# Designing a minibinder against a Serratia FimD/PapC domain

The starting design is a helical minibinder of 93 residues, set against a FimD/PapC N-terminal domain-containing protein from Serratia.

Target sequence: ALQPGVYPFDIYVNLTQVDHKDVTFRQVKGQTASQPCLKVEDLRNYGIKLPKTLQAGSCVDLPALVKDATVSYDAAVQQINISVPQTM

Starting binder: NNFLNGFTDEEVEKYGAILDDYLAYLKENGKSTDLSDEEKKLAFIILRVLSQVGMEYSEKTAEEYFQIIDYVMDNADDYDTIYDAWLAWLELQ

Folding the sequences together gives this model.
Amino acid sequence: ALQPGVYPFDIYVNLTQVDHKDVTFRQVKGQTASQPCLKVEDLRNYGIKLPKTLQAGSCVDLPALVKDATVSYDAAVQQINISVPQTM
Amino acid sequence: NNFLNGFTDEEVEKYGAILDDYLAYLKENGKSTDLSDEEKKLAFIILRVLSQVGMEYSEKTAEEYFQIIDYVMDNADDYDTIYDAWLAWLELQ
Repeated sequence: ALQPGVYPFDIYVNLTQVDHKDVTFRQVKGQTASQPCLKVEDLRNYGIKLPKTLQAGSCVDLPALVKDATVSYDAAVQQINISVPQTM
Repeated sequence: NNFLNGFTDEEVEKYGAILDDYLAYLKENGKSTDLSDEEKKLAFIILRVLSQVGMEYSEKTAEEYFQIIDYVMDNADDYDTIYDAWLAWLELQ
């Protein structure tokens, strides 16, 4: 399982690669695998419509903000996969 | 507790303290404090969304926090996301 830390990942939105960058991963309860912290500014730069009121610098809980959104990753190939139903 | 799955240790400490304050608020208002694990998890997700929108918890904002938790708990099924439920609460003010 991926330990907490900072790792280079390829980032995909709806199967299109949009970025390659260092991503911080944090430990969460109930899982041995850590979770990526995705930031508001990056997600907006990828074309994801996010509420205007979000505070910069915090980790975004995308499914709580965007209907049917998912975030997953594969540490073996260092890819994060973001799925959103309405990318513009 | 499985309801804590998906939260960092920092989130558990922070939101747990706010949840305790919310339970005291419920008791003061004659409401049941017997929340299910699903309701506790929903409360934690609400608190995470409030943090993401920059609403800081303090003695000054505590009652608004509790009113938001009440509203979203009562109405979550009517909205696509927790964020949408919070926006609806704001429009009622």

The binder's opening loop lies along the target's Lys29 and Gly30, with backbone hydrogen bonds and a salt bridge from binder Asp9 holding that lysine. From the second helix, binder Arg48 and Gln52 meet the target's Asp61. Farther along, binder Asp80 pairs with target Lys67, while binder Thr81 and Tyr83 rest against the short target helix containing Leu65.

All structures and effects on binding described here come from computation, not experiment. Each mutant is built on the running best and compared with it.

1. The first mutant has arginine in place of the binder's Asn5, which touches target Gly30, and glutamate in place of Arg48, which forms a salt bridge with target Asp61. Predicted affinity falls. The binder settles differently, with Arg5 against Asp61 and the Asp9 bridge to target Lys29 broken. Glu48 puts a negative charge beside Asp61, so repulsion is a likely contributor, though the two changes cannot be separated.

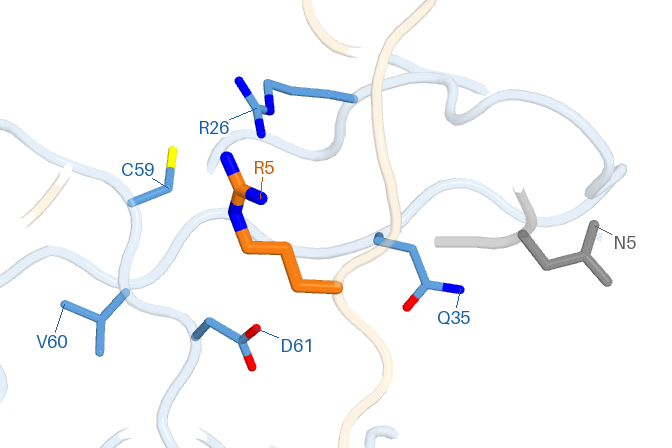
Arginine in place of Asn5 near target Asp61, with the old binder overlaid on the new pose, the old side chain gray, the new one orange and target residues blue. These views use one predicted model apiece and draw its polar contacts as dashes; the text counts only contacts that most of the models share.

2. Glutamine goes in place of binder Arg48, the partner of target Asp61. This mutant ranks far worse, and the calculation finds no reliable placement for it. Glutamine is polar but neutral, which suggests that the charge pair helps anchor the binder.

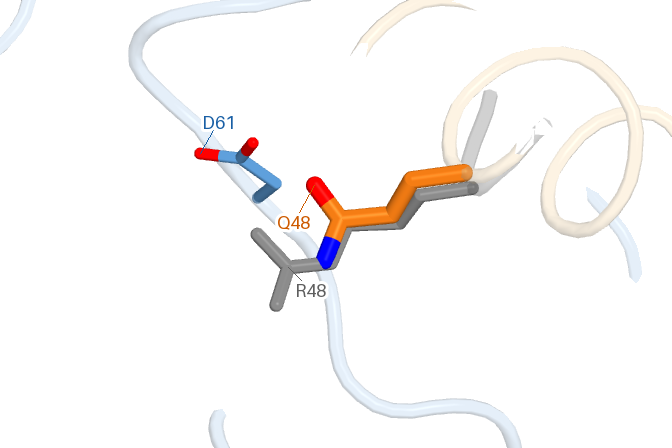
Glutamine in place of Arg48, with target Asp61.

3. Lysine in place of Arg48 offers a different positive group to the target's Asp61. The calculation disfavors it. Lys48 still touches the aspartate but forms no salt bridge, and binder Gln52 loses its hold there too. Arginine's longer reach and broad guanidinium group probably matter as well as its charge.

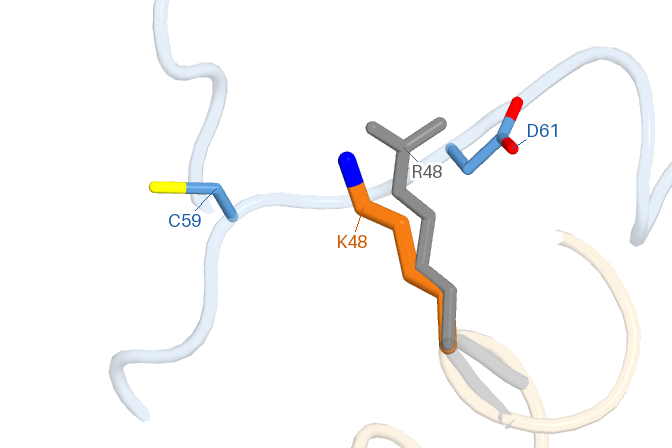
Lysine in place of Arg48, with target Cys59 and Asp61.

4. Binder Val53, on the second helix, only grazes the target's Thr53, Leu54 and Gln55. With phenylalanine in its place, predicted affinity rises, and the mutant becomes the running best. The ring nestles against target Pro51, Thr53, Leu54 and Leu65, apparently covering a largely nonpolar patch that valine is too short to fill.

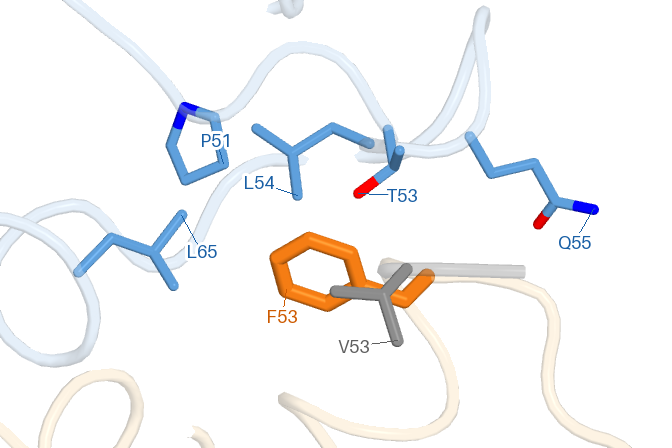
Phenylalanine in place of Val53, among target Pro51, Thr53, Leu54 and Leu65.

5. Next comes methionine in place of binder Phe53, whose ring spans the patch from target Pro51 to Leu65. The mutant ranks worse. Methionine keeps the contacts with target Pro51, Thr53 and Leu54 but misses Leu65, so a slim, flexible chain seems to cover this surface less well.

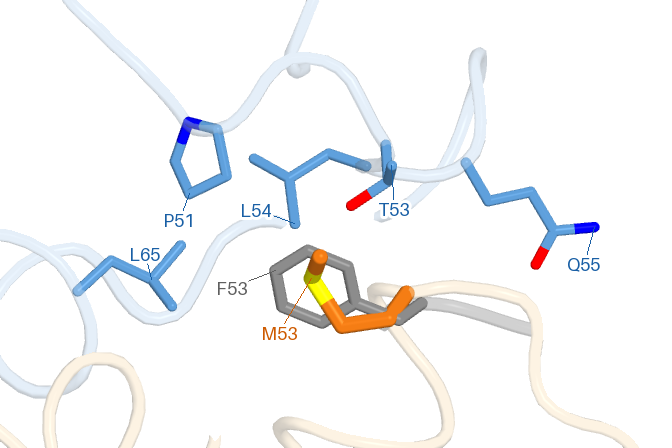
Methionine in place of Phe53, with target Pro51, Thr53, Leu54 and Leu65.

6. This mutant combines glutamate in place of binder Asn5, next to target Gly30, with arginine in place of Ile45, which skims target Asp61 and Ala64. The calculation favors the pair, and both are carried forward. Glu5 touches the target's Gly30 and Gln31, while Arg45 joins Arg48 in bridging to Asp61. More positive charge by that aspartate is a plausible benefit, but neither change is tested alone.

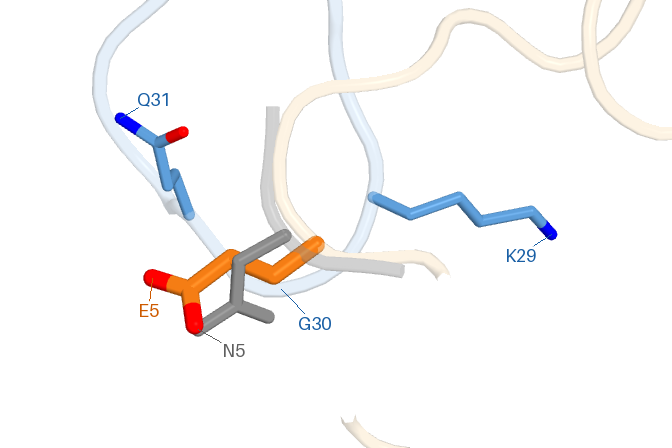
Glutamate in place of Asn5, beside target Lys29, Gly30 and Gln31.

7. Leucine goes in place of binder Gln52, which hydrogen-bonds to the backbone of target Cys59 and Asp61, and asparagine in place of Phe53, which covers the nonpolar patch. Predicted affinity drops. Leu52 lies against target Ser58 and Val60 without those bonds, and Asn53 trades the ring's packing for a hydrogen bond to target Thr53. Either loss could be responsible.

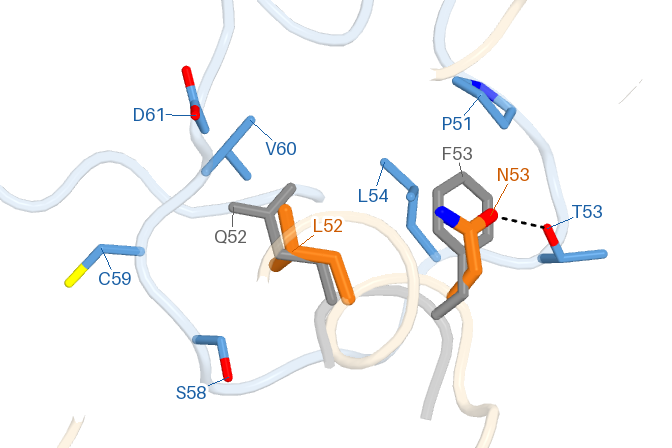
Leucine in place of Gln52 and asparagine in place of Phe53, with target Thr53, Ser58, Val60 and Asp61.

8. Valine in place of binder Phe7, whose backbone bonds to target Lys29, is paired with histidine in place of Arg48, a partner of target Asp61. The result ranks worse. The binder moves, and its opening loop loses contacts along target Lys29 to Gln31. His48, shorter and mostly neutral, bonds to the backbone of target Cys59 instead of bridging to Asp61. Both regions are disturbed, so the cause is uncertain.

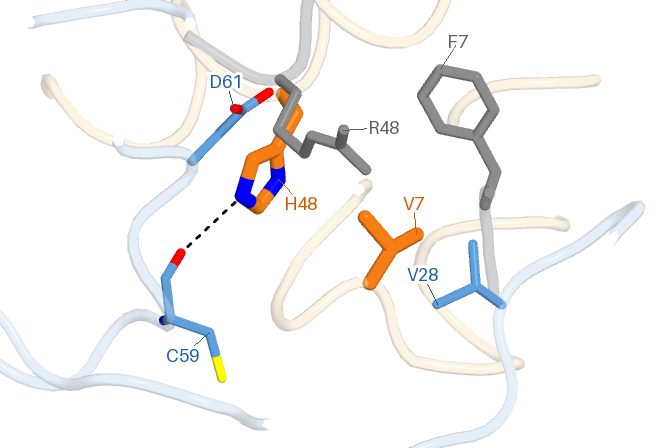
Histidine in place of Arg48 and valine in place of Phe7, with target Val28, Cys59 and Asp61.

9. The binder's Gly54, in the loop just after the second helix, hardly meets target Gln55. Glutamine in its place is disfavored by the calculation. The new side chain does lean on Gln55, but binder Gln52 lets go of target Asp61. Perhaps the turn needs glycine's backbone freedom to position the end of the helix.

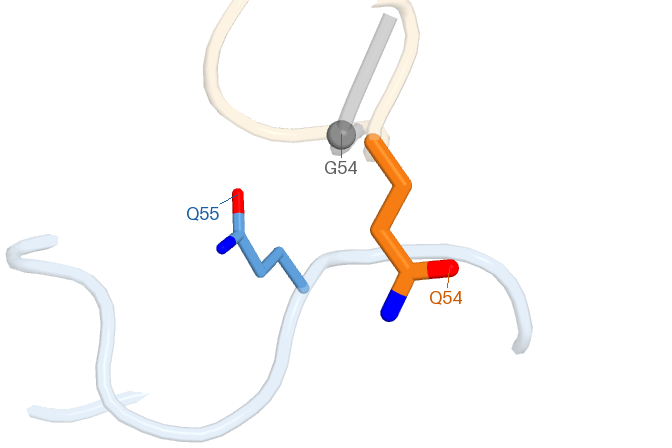
Glutamine in place of Gly54, beside target Gln55.

10. Two changes go into the binder's opening loop: lysine in place of Glu5, which touches target Gly30 and Gln31, and leucine in place of Phe7, backbone-bonded to target Lys29. Predicted affinity falls steeply, and no convincing bound arrangement emerges. A positive charge near Lys29 could be unwelcome, or the loop could need the aromatic ring for its shape.

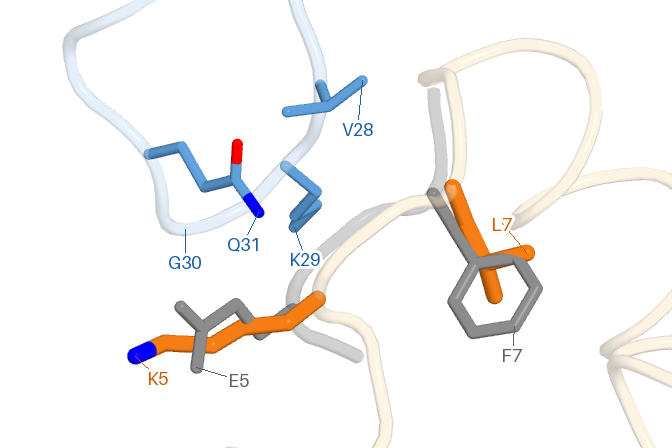
Lysine in place of Glu5 and leucine in place of Phe7, with target Val28, Lys29, Gly30 and Gln31.

11. Now leucine goes in place of binder Gln52 alone, where the glutamine lies along target Val60 and bonds to the neighboring backbone. The mutant ranks far worse and cannot be placed on the target with any certainty. A shorter, branched side chain with no hydrogen-bonding group appears to fit poorly here. Why it fares better alongside Asn53 in mutant 7 is unclear.

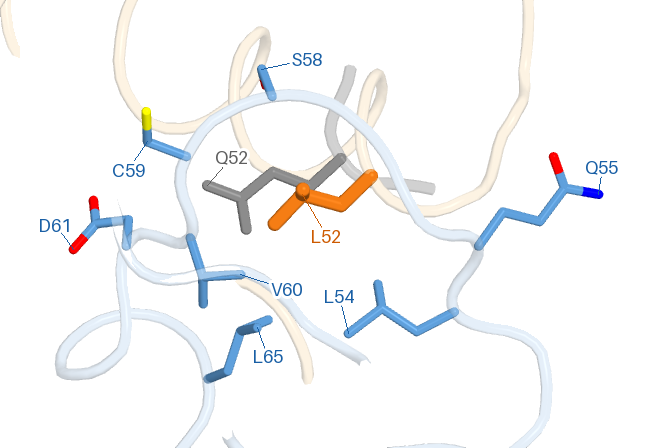
Leucine in place of Gln52, with target Ser58, Cys59, Val60 and Asp61.

12. Alanine in place of binder Leu4 trims a side chain that rests on target Lys29. Predicted affinity is essentially unchanged, and the running best keeps its leucine. Ala4 scarcely reaches the lysine, and binder Glu5 slips off target Gln31, so these peripheral contacts seem to contribute little.

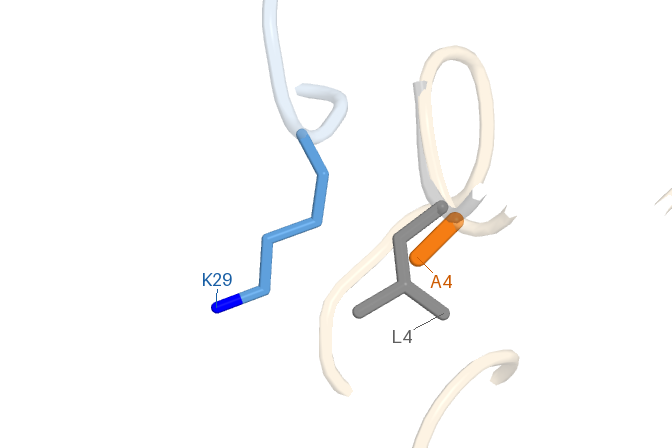
Alanine in place of Leu4, near target Lys29.

13. Binder Ile82, on the fourth helix, touches target Ala64 and shares a backbone hydrogen bond with it. With leucine in its place the mutant ranks better and takes over as the running best. Yet Leu82 only brushes Ala64, binder Val49 leaves target Leu65, and binder Gln52 loses its bond to target Cys59. The contacts do not explain the gain, although leucine is generally more at home in a helix.

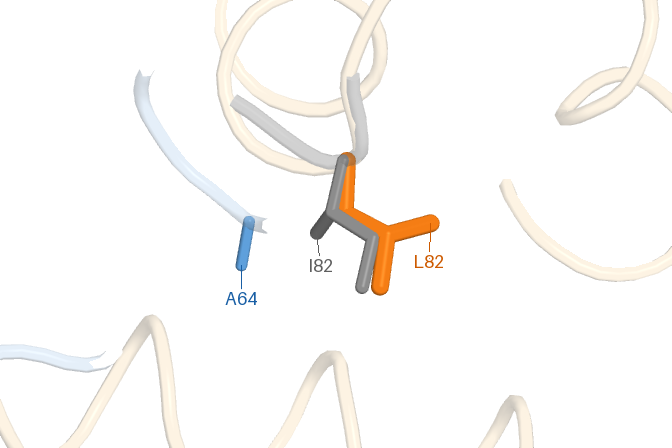
Leucine in place of Ile82, near target Ala64.

14. Methionine goes in place of binder Gln52, which touches target Val60 and Asp61 and bonds to the latter's backbone. Predicted affinity rises, and the change is kept. Met52 gives up that bond but retains both contacts and the backbone link to target Gln55, and it extends to target Leu65. Long and unbranched like glutamine, it can probably follow a path that leucine cannot, while adding nonpolar contact.

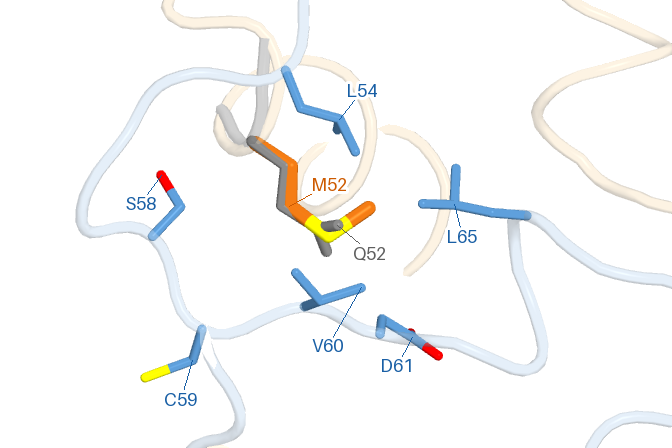
Methionine in place of Gln52, with target Val60, Asp61 and Leu65.

15. Valine in place of binder Phe53 restores the starting residue where the ring meets target Pro51, Thr53, Leu54 and Leu65. The calculation disfavors the reversal. Valine again makes only glancing contact, and a regained hydrogen bond from binder Tyr83 to target Thr53 does not appear to make up for the lost packing.

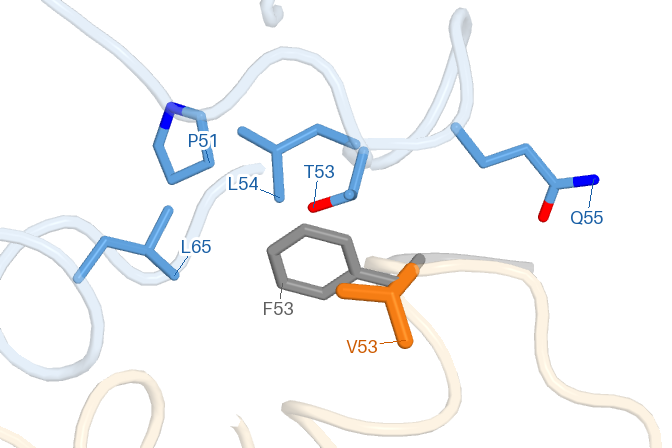
Valine in place of Phe53, with target Pro51, Thr53, Leu54 and Leu65.

16. At the start of the binder's first helix, Asp9 forms a salt bridge with target Lys29. Alanine in its place sends predicted affinity sharply down. Ala9 has no lasting contact with the target. The charge pair probably secures this end of the interface, though an aspartate here may also stabilize the helix's first turn.

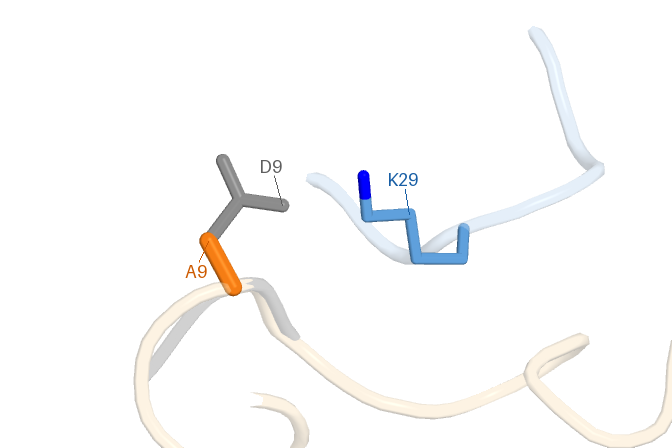
Alanine in place of Asp9, near target Lys29.

17. This mutant has methionine in place of binder Arg45, which bridges to target Asp61, and tyrosine in place of Phe53, on the nonpolar patch. It ranks much worse. Met45 finds no consistent partner, and Tyr53 touches target Pro51, Thr53 and Leu54 but not Leu65. The missing charge, an awkwardly placed hydroxyl or both may account for the fall.

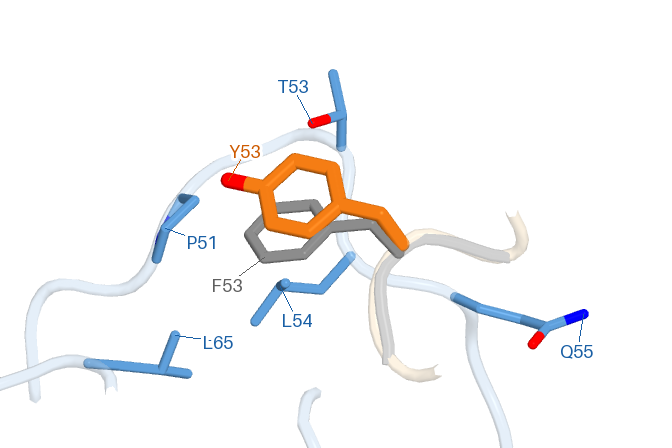
Tyrosine in place of Phe53, with target Pro51, Thr53, Leu54 and Leu65.

18. Aspartate goes in place of binder Met52, which lies across target Val60, Asp61 and Leu65. The calculation strongly disfavors it. Asp52 keeps the backbone bond to target Gln55, but its side chain reaches only target Ser58. It is likely too short for the nonpolar surface, and its charge is a poor match for nearby Asp61.

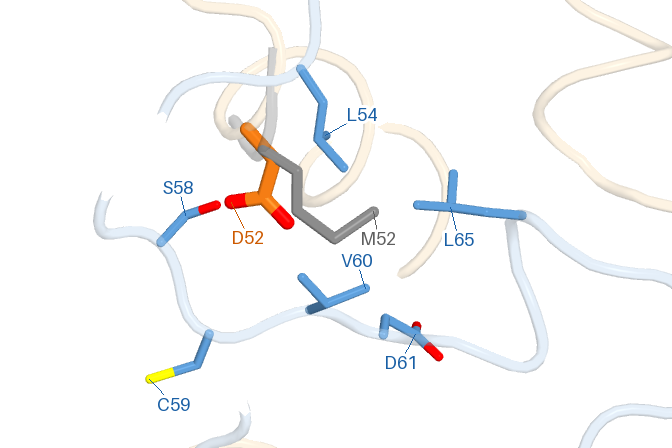
Aspartate in place of Met52, with target Ser58, Val60, Asp61 and Leu65.

19. Lysine in place of binder Arg45 alters the second side chain bridging to target Asp61. The mutant ranks about the same, and arginine stays. Lys45 makes no persistent contact with the target, so this particular salt bridge looks dispensable. Positive charge in the vicinity may be enough.

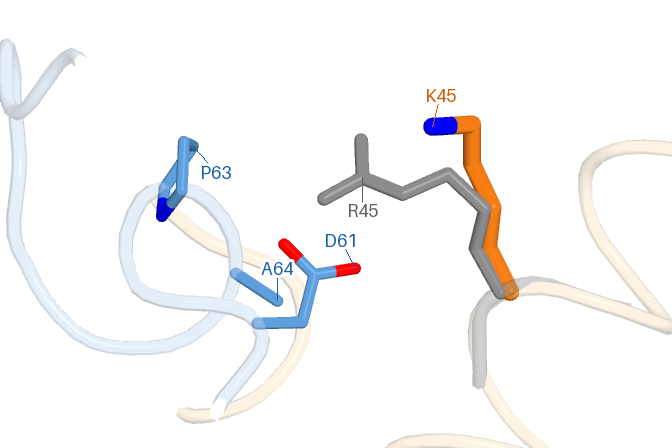
Lysine in place of Arg45, with target Asp61, Pro63 and Ala64.

The best design overall is mutant 14, which carries Glu5, Arg45, Met52, Phe53 and Leu82. It ranks far better than the starting design, and its interface is predicted with confidence.

Final binder: NNFLEGFTDEEVEKYGAILDDYLAYLKENGKSTDLSDEEKKLAFRILRVLSMFGMEYSEKTAEEYFQIIDYVMDNADDYDTLYDAWLAWLELQ

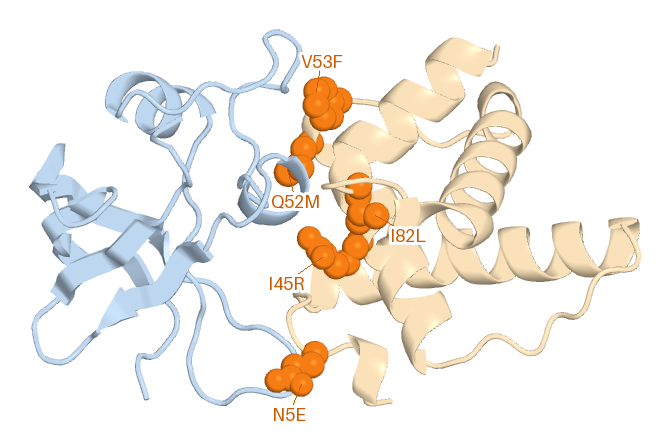
The final complex, with the target pale blue, the binder pale orange and the side chains that differ from the start as orange spheres.

The predictions favor a binder that pairs with two of the target's charges and covers a nonpolar patch. Target Lys29 calls for an acidic partner, Asp9, beside a loop that bonds to the lysine's backbone. Target Asp61 calls for arginine at binder position 48, where even lysine falls short. Position 45 accepts either basic residue.

On the patch, the calculation prefers long, unbranched methionine at binder position 52 and phenylalanine at 53, both reaching target Leu65. It also favors glycine over glutamine at 54 and, for less clear reasons, leucine over isoleucine at 82. Binder Asp80, Thr81 and Tyr83 hold the target's Ala64 to Lys67 stretch in the final model, but their importance is untested.

What the predictions warn against is removing the charge at binder positions 9 or 48, putting a short acidic or branched side chain at 52, or swapping the ring at 53 for a smaller or slimmer group.